# Editing a minibinder against a Mesorhizobium FecR domain protein

The starting design is a 71-residue minibinder that lays two helices across the strands and loops of its target, a FecR protein domain-containing protein from Mesorhizobium. All structures and outcomes here come from computation, not experiment.

Target sequence: MTEKVHFDGNGDRLVIESGGSIIVRNGGNLRAEAGAVIDLPETVEFFAGTSFTLSTRERFVRTTSASAVSIIVPPYASVPFPPGTTRTVLQGGTGQVTFVAGDGVTINTPETLKISKRYATAMVVATDVQDVWDLVGYLEAA

Starting binder: SEAEQRVMKYFTAEWRKIGDDMVDQLEEVAARGDDAEAEAEMFRIMRKYQRRMGKLRQEYLIEMAEARRAQ

The predicted pose of the binder on its target:
Amino acid sequence: MTEKVHFDGNGDRLVIESGGSIIVRNGGNLRAEAGAVIDLPETVEFFAGTSFTLSTRERFVRTTSASAVSIIVPPYASVPFPPGTTRTVLQGGTGQVTFVAGDGVTINTPETLKISKRYATAMVVATDVQDVWDLVGYLEAA
Amino acid sequence: SEAEQRVMKYFTAEWRKIGDDMVDQLEEVAARGDDAEAEAEMFRIMRKYQRRMGKLRQEYLIEMAEARRAQ
């Protein structure tokens, strides 16, 4: 059994097994030079229900419901999202997605809290003020 | 703040430009059918736009952090 973070047998690849991690601490840097490729595709989570509370696992959610869908942004007390956390939702079904502030949560938006079209996306961003999020995306006009 | 609002307005407009293109492509694929080939094409399109949105997200985070320091 090798360690969860290790190089492969030829030393050509850094391997992160299940349960392993890479942590860049405050003041640390991860940089890619010109011409380098960092390919970090986000796993798409399909959601068929009508109410989804954001969690630490699902970075990109595609809804499939024909009914209206609520995406709940929970308070820090329930889910301790660090500042800078982003969560993206694609309105994949015919039901309109609305972002809903949980207890004590404020969502800042330049428009409404609704995604305006099927297949469009929007993103919520945890700000440096606890329980305050920004919503940016393809939003229905106010 | 005024600076923050300018960043949000700018990135909303840029997000909408990318979104219009993505929506058109996904609608076109959906109109052809719902078989395994159509679903694979939808995933390919989504991945393409995930990279574009990821670049825009990065720019948003940088510009918003600067806007907050200026205020």

On the binder's first helix, Trp15 hydrogen-bonds to target Thr121, while binder Val23, Leu26 and Glu27 gather around target Tyr119. On the second helix, Phe43 and Met46 cover a nonpolar patch that includes target Val44, and binder Tyr60 and Arg68 both reach target Asp134.

## Round 1: Glu27Ser/Glu39Ala/Arg57Ile/Arg68Lys

Introducing Glu27Ser/Glu39Ala/Arg57Ile/Arg68Lys into the binder decreases its predicted affinity. Ile57 still meets target Met123 but lacks arginine's salt bridge to target Glu42. Ser27 only grazes target Tyr119, Lys68 pairs with target Asp128 instead of Asp134, and position 39 has no stable partner either way. Any of these edits could be responsible, and the starting design remains the current lead.

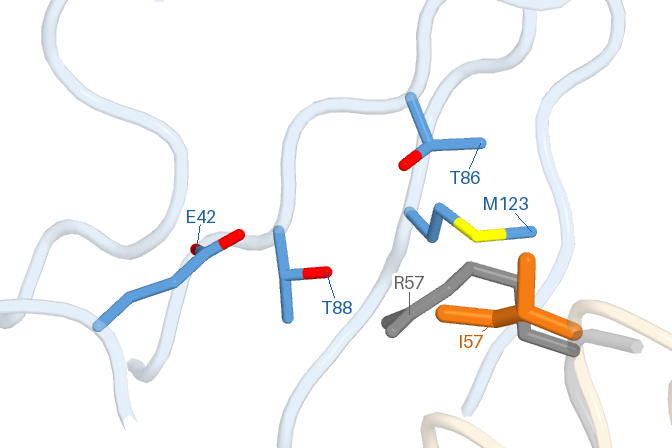
Arg57Ile, with the old side chain gray, the new one orange, and target Glu42, Thr86 and Met123 blue. The close-ups each come from a single predicted structure, whose polar contacts are dashed; only those that persist from model to model count as bonds in the text.

## Round 2: Gln50Met

Modelled binding after Gln50Met remains comparable. Midway along the second helix, methionine keeps glutamine's contact with target Phe60 and also reaches target Glu42 and Val44. The added contact brings no clear benefit, so glutamine stays.

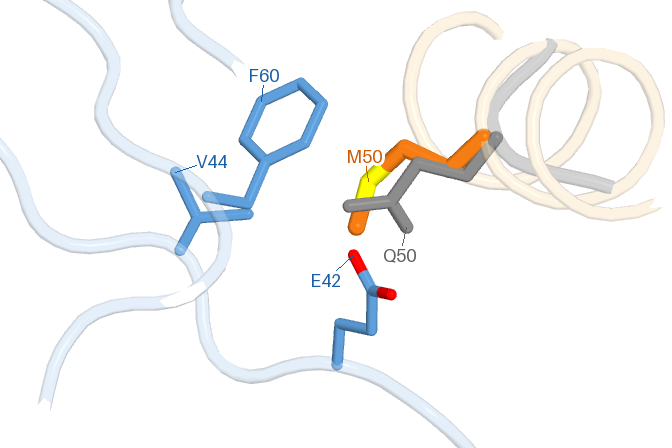
Gln50Met beside target Glu42, Val44 and Phe60.

## Round 3: Met22Glu

The computed verdict on Met22Glu is improved binding. Methionine on the first helix rests against target Leu90 and Thr121, which glutamate merely brushes, so local contacts do not explain the gain. The benefit may be indirect: binder Arg51 gains a salt bridge to target Asp39, and binder Trp15 now touches target Ala122. This variant becomes the current lead.

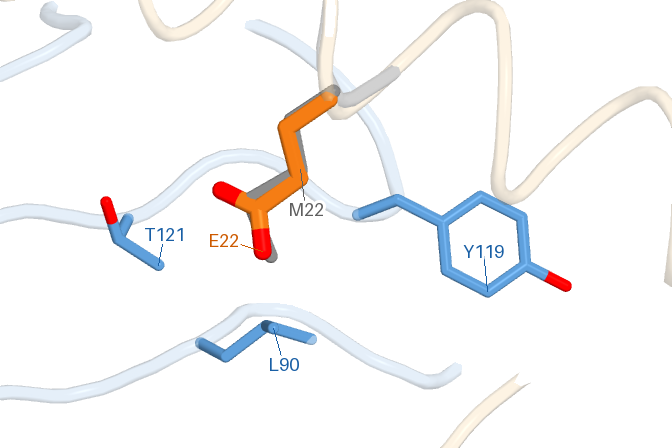
Met22Glu near target Leu90, Tyr119 and Thr121.

## Round 4: Gln50Met

In summary, Gln50Met on the Glu22 background is a predicted setback. Methionine makes the same contacts as before, but the glutamine it replaces now hydrogen-bonds to the backbone of target Glu42. Methionine's side chain cannot supply that bond, which may explain why a previously neutral edit now costs something. It is discarded.

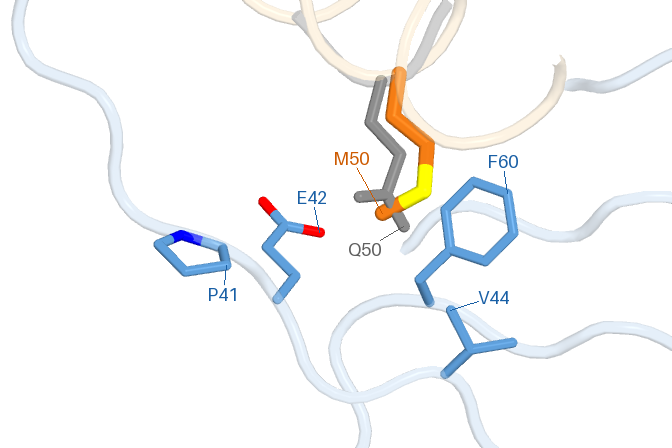
Gln50Met with target Pro41, Glu42, Val44 and Phe60.

## Round 5: Arg6Gly/Arg16Lys

The Arg6Gly/Arg16Lys variant is expected to bind about as well as the current lead. Position 6 lies outside the interface. Lys16 preserves arginine's contact with target Tyr138 and hydrogen bond to the backbone of target Leu139, adding a salt bridge to target Glu111. With no net gain, neither edit is kept.

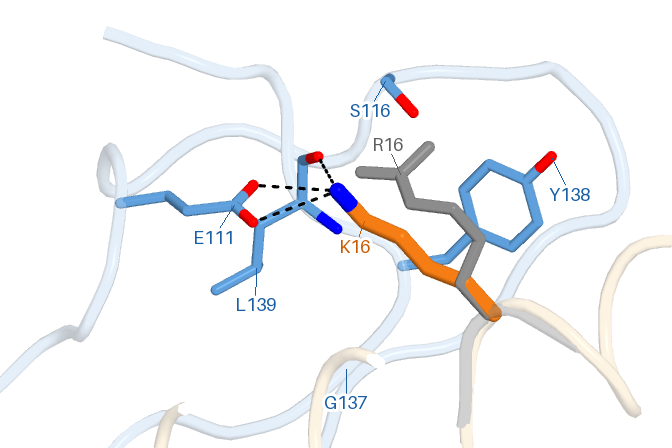
Arg16Lys among target Glu111, Tyr138 and Leu139.

## Round 6: Gly19Met/Arg68Asn

Introducing Gly19Met/Arg68Asn sharply decreases predicted affinity. Where glycine on the first helix only skims target Tyr138, methionine presses against target Ala120, Thr121 and Tyr138. Asn68 trades the salt bridge with target Asp134 for a hydrogen bond to target Asp128. Crowding, the lost charge or both may be responsible, and the pair is dropped.

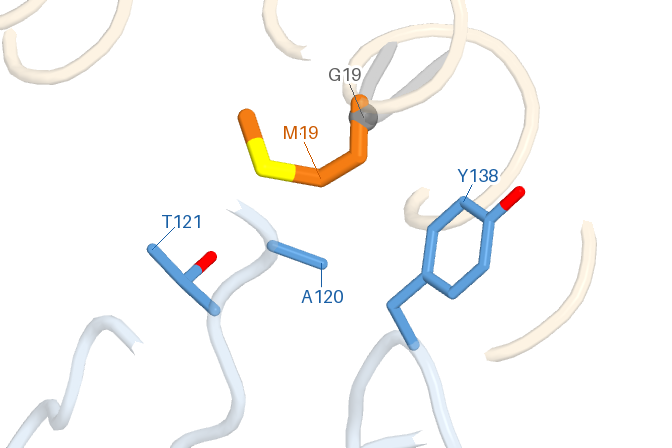
Gly19Met beside target Ala120, Thr121 and Tyr138.

## Round 7: Glu27Thr/Arg51His

After Glu27Thr/Arg51His, computed binding stays about level. Thr27 largely withdraws from target Tyr119, while His51 replaces the salt bridge to target Asp39 with a hydrogen bond. That aspartate may be adequately served by either kind of partner. The current lead stands.

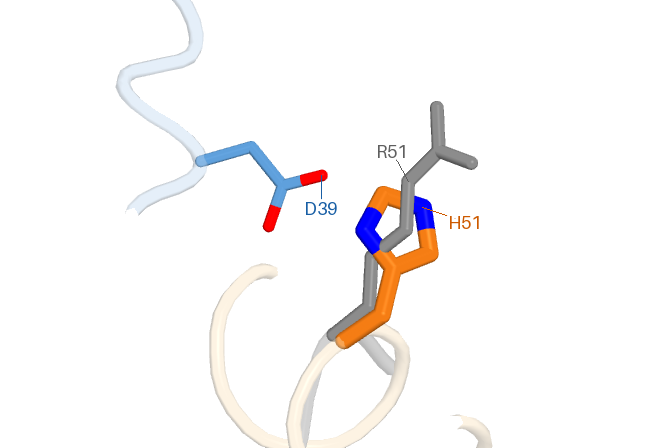
Arg51His facing target Asp39.

## Round 8: Phe11Leu

The verdict on Phe11Leu is reduced binding in the prediction. Both side chains make only glancing contact with target Val136, so the contacts leave the loss unexplained. Phe11 is retained on the first helix.

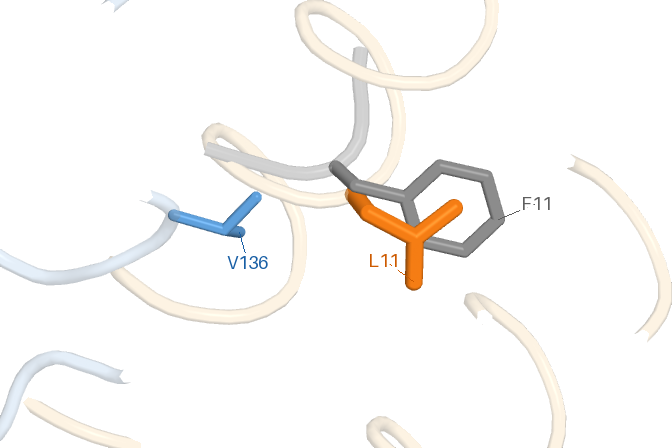
Phe11Leu near target Val136.

## Round 9: Gly19Phe/Arg68Asn

Gly19Phe/Arg68Asn amounts to a large predicted setback and is dropped. The binder cannot be placed reliably, so its new contacts are unknown. A ring may not fit where glycine approaches target Tyr138, but both bulky replacements come with Arg68Asn, and the causes cannot be separated.

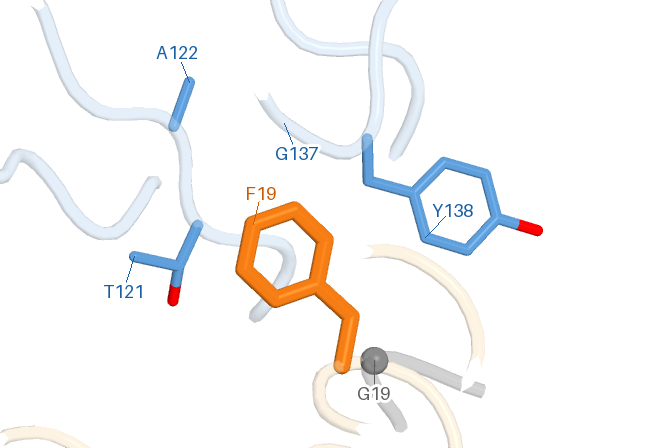
Gly19Phe with target Thr121, Ala122, Gly137 and Tyr138.

## Round 10: Arg47Lys/Gln58Val

The Arg47Lys/Gln58Val variant is predicted to bind less well. On the second helix, Arg47 leans on target Pro41, whereas Lys47 hydrogen-bonds to the backbone of target Glu42. Binder Gln50 loses its own bond there, a possible cost that echoes round 4. Val58 has no lasting target contact, though its branched side chain may weaken the helix. Neither edit is kept.

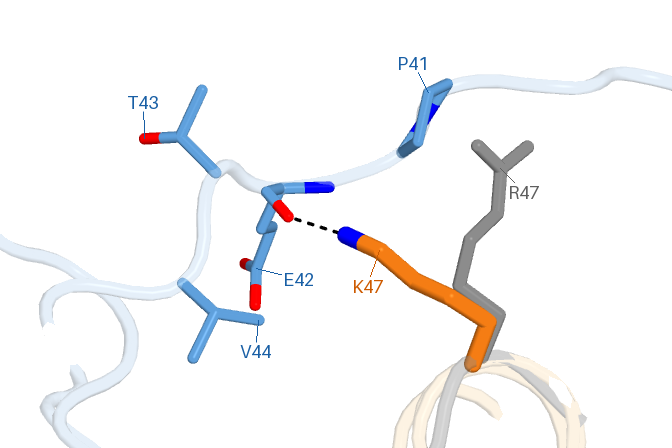
Arg47Lys along target Pro41, Glu42, Thr43 and Val44.

## Round 11: Val23Ala

Introducing Val23Ala lowers modelled affinity. Valine spans target Tyr119 and Ala120, but the smaller alanine reaches only the tyrosine. New salt bridges from binder Asp20 and Asp24 to target Lys117 apparently fail to offset the lost nonpolar contact, so Val23 stays.

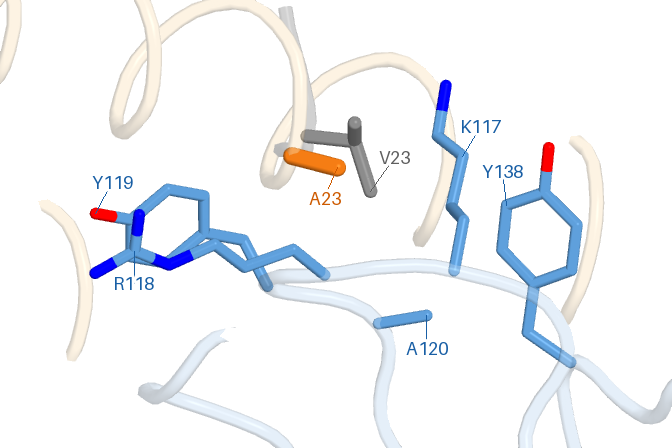
Val23Ala beside target Lys117, Tyr119 and Ala120.

## Round 12: Arg51Gln

Predicted binding after Arg51Gln deteriorates. Arginine forms a salt bridge with target Asp39, while the shorter, neutral glutamine finds no steady partner. Together with the histidine tolerated in round 7, this suggests that engaging the aspartate matters more than charge itself. Arg51 remains.

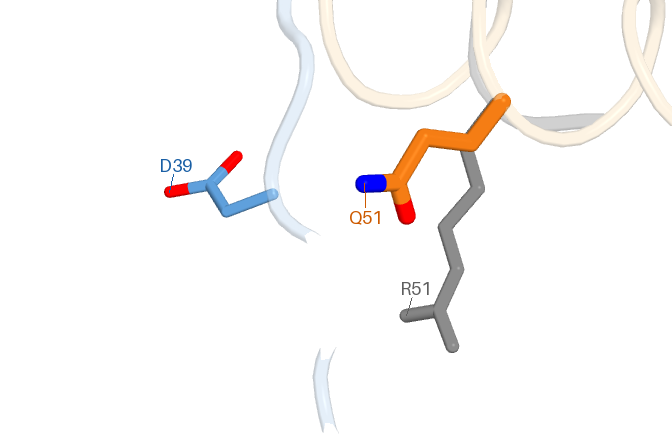
Arg51Gln opposite target Asp39.

## Round 13: Arg57Tyr/Arg68Asp

For Arg57Tyr/Arg68Asp, the computed verdict is greatly reduced binding. Tyr57 leaves target Thr86 and hydrogen-bonds to target Asp134. Asp68 loses arginine's salt bridge to that same aspartate and may be repelled by it. The whole binder shifts, drawing its Met8 away from target Asn108, Thr109 and Asp134. Neither edit can be blamed alone, and both are dropped.

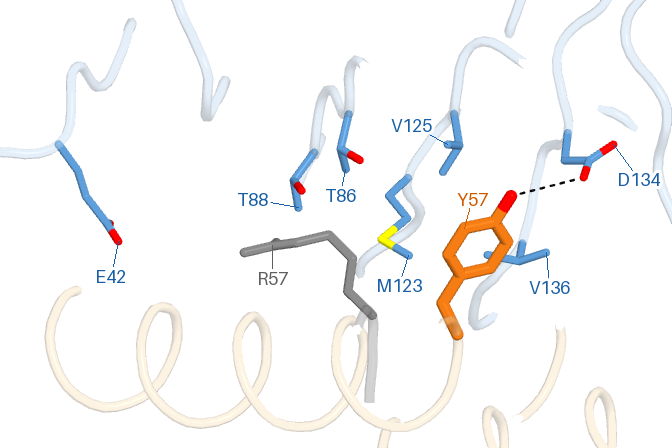
Arg57Tyr among target Thr86, Met123, Val125, Asp134 and Val136.

## Round 14: Met8Leu/Arg16Lys

Taken together, Met8Leu/Arg16Lys is a predicted improvement. Leu8 keeps methionine's contacts with target Asn108, Pro110 and Asp134, though not Thr109. Lys16 again pairs with target Glu111, and binder Thr12 gains a hydrogen bond to the backbone of target Gly137. The neutral result in round 5 hints that the less flexible leucine contributes, but neither edit is tested alone. Both enter the current lead.

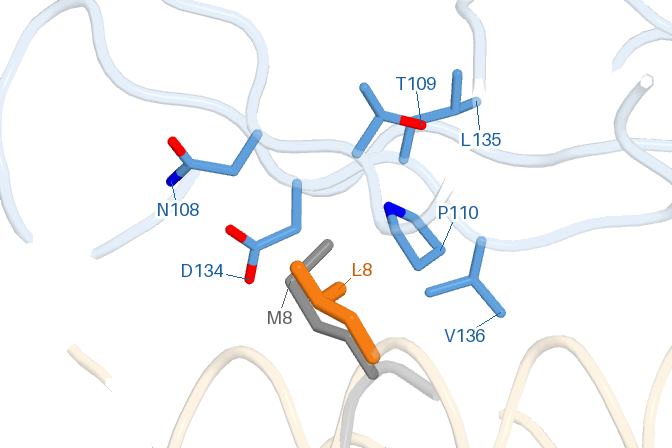
Met8Leu beside target Asn108, Thr109, Pro110 and Asp134.

## Round 15: Asp20Glu/Met42Lys/Phe43Met/Met46Ile

The Asp20Glu/Met42Lys/Phe43Met/Met46Ile variant is expected to bind better. Met43 reaches target Phe46 as well as Val44, and Ile46 exchanges target Val44 for Phe60 while staying against target Arg62 and Leu90. Glu20 touches target Tyr138 without aspartate's hydrogen bond, and Lys42 leaves target Tyr119 to sit near the like charge of target Arg62. A better fit on the nonpolar patch may outweigh these apparent costs, although no edit is isolated. All four are carried forward.

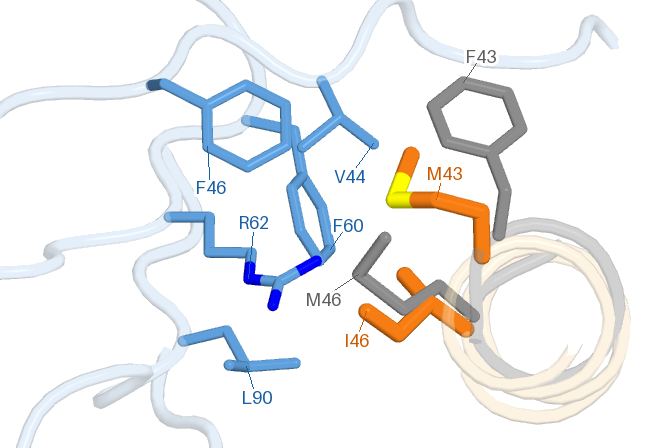
Met46Ile and Phe43Met over target Val44, Phe46, Phe60, Arg62 and Leu90.

## Round 16: Leu8Arg/Trp15Leu/Ala30Leu/Arg68Leu

Introducing Leu8Arg/Trp15Leu/Ala30Leu/Arg68Leu greatly decreases predicted affinity, and no dependable binding arrangement emerges. Leucine can reproduce neither Trp15's side-chain hydrogen bonding to target Thr121 nor Arg68's salt bridge to target Asp134. Arg8 would also bring charge near target Pro110, and Leu30 bulk near target Tyr119. Any of these could contribute, and none is kept.

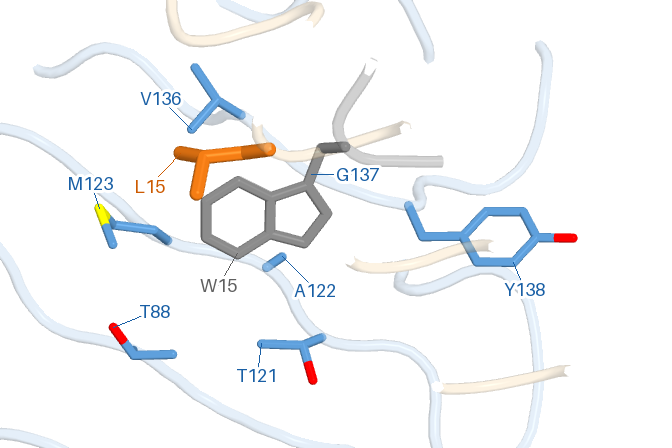
Trp15Leu with target Thr121, Met123, Val136 and Tyr138.

## Round 17: Tyr60Phe

Modelled binding after Tyr60Phe remains comparable. The ring still lies against target Val125, Asp134 and Val136, but loses contact with target Met123 and its hydrogen bond to the aspartate. The hydroxyl therefore seems dispensable, though the current lead keeps tyrosine.

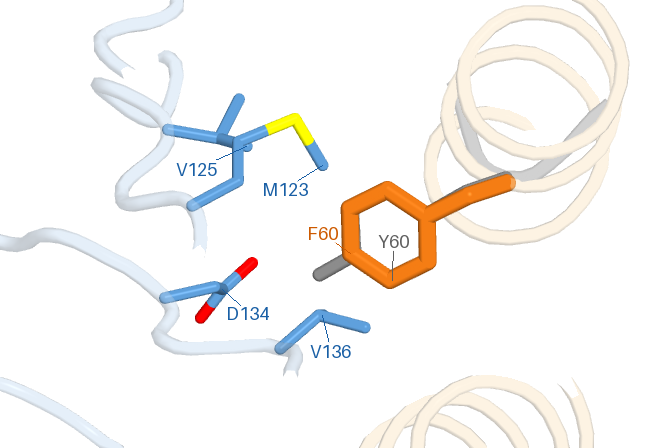
Tyr60Phe beside target Met123, Val125, Asp134 and Val136.

## The final design

The best design comes from round 15 and is predicted to bind far better than the start. It carries Met8Leu/Arg16Lys/Asp20Glu/Met22Glu/Met42Lys/Phe43Met/Met46Ile.

Final binder: SEAEQRVLKYFTAEWKKIGEDEVDQLEEVAARGDDAEAEAEKMRIIRKYQRRMGKLRQEYLIEMAEARRAQ

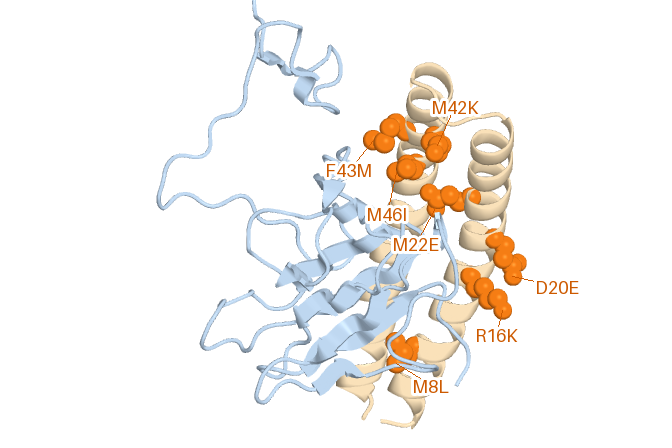
The final complex, with the target pale blue, the binder pale orange and side chains that differ from the start as orange spheres.

## What this target wants from a binder

On the first helix, the predictions favor tryptophan at 15, bonded to target Thr121, with aliphatic support from Leu8 near target Pro110 and Val23 against target Tyr119 and Ala120. They also prefer glutamate to methionine at 22 and phenylalanine to leucine at 11, although both preferred residues touch the target only lightly.

On the second helix, they favor nonpolar residues at 43 and 46 over target Val44 and Phe60, hydrogen-bond donors at 50 and 51 for target Glu42 and Asp39, and an aromatic ring at 60. The best design also keeps Arg57 and Arg68, paired with target Glu42 and Asp134.

The predictions discourage shrinking binder Val23, losing Gln50's bond to the target backbone, and placing glutamine at 51. Bulk at 19 and replacement of binder Trp15, Arg57 or Arg68 also look risky, though that evidence comes entirely from combined edits.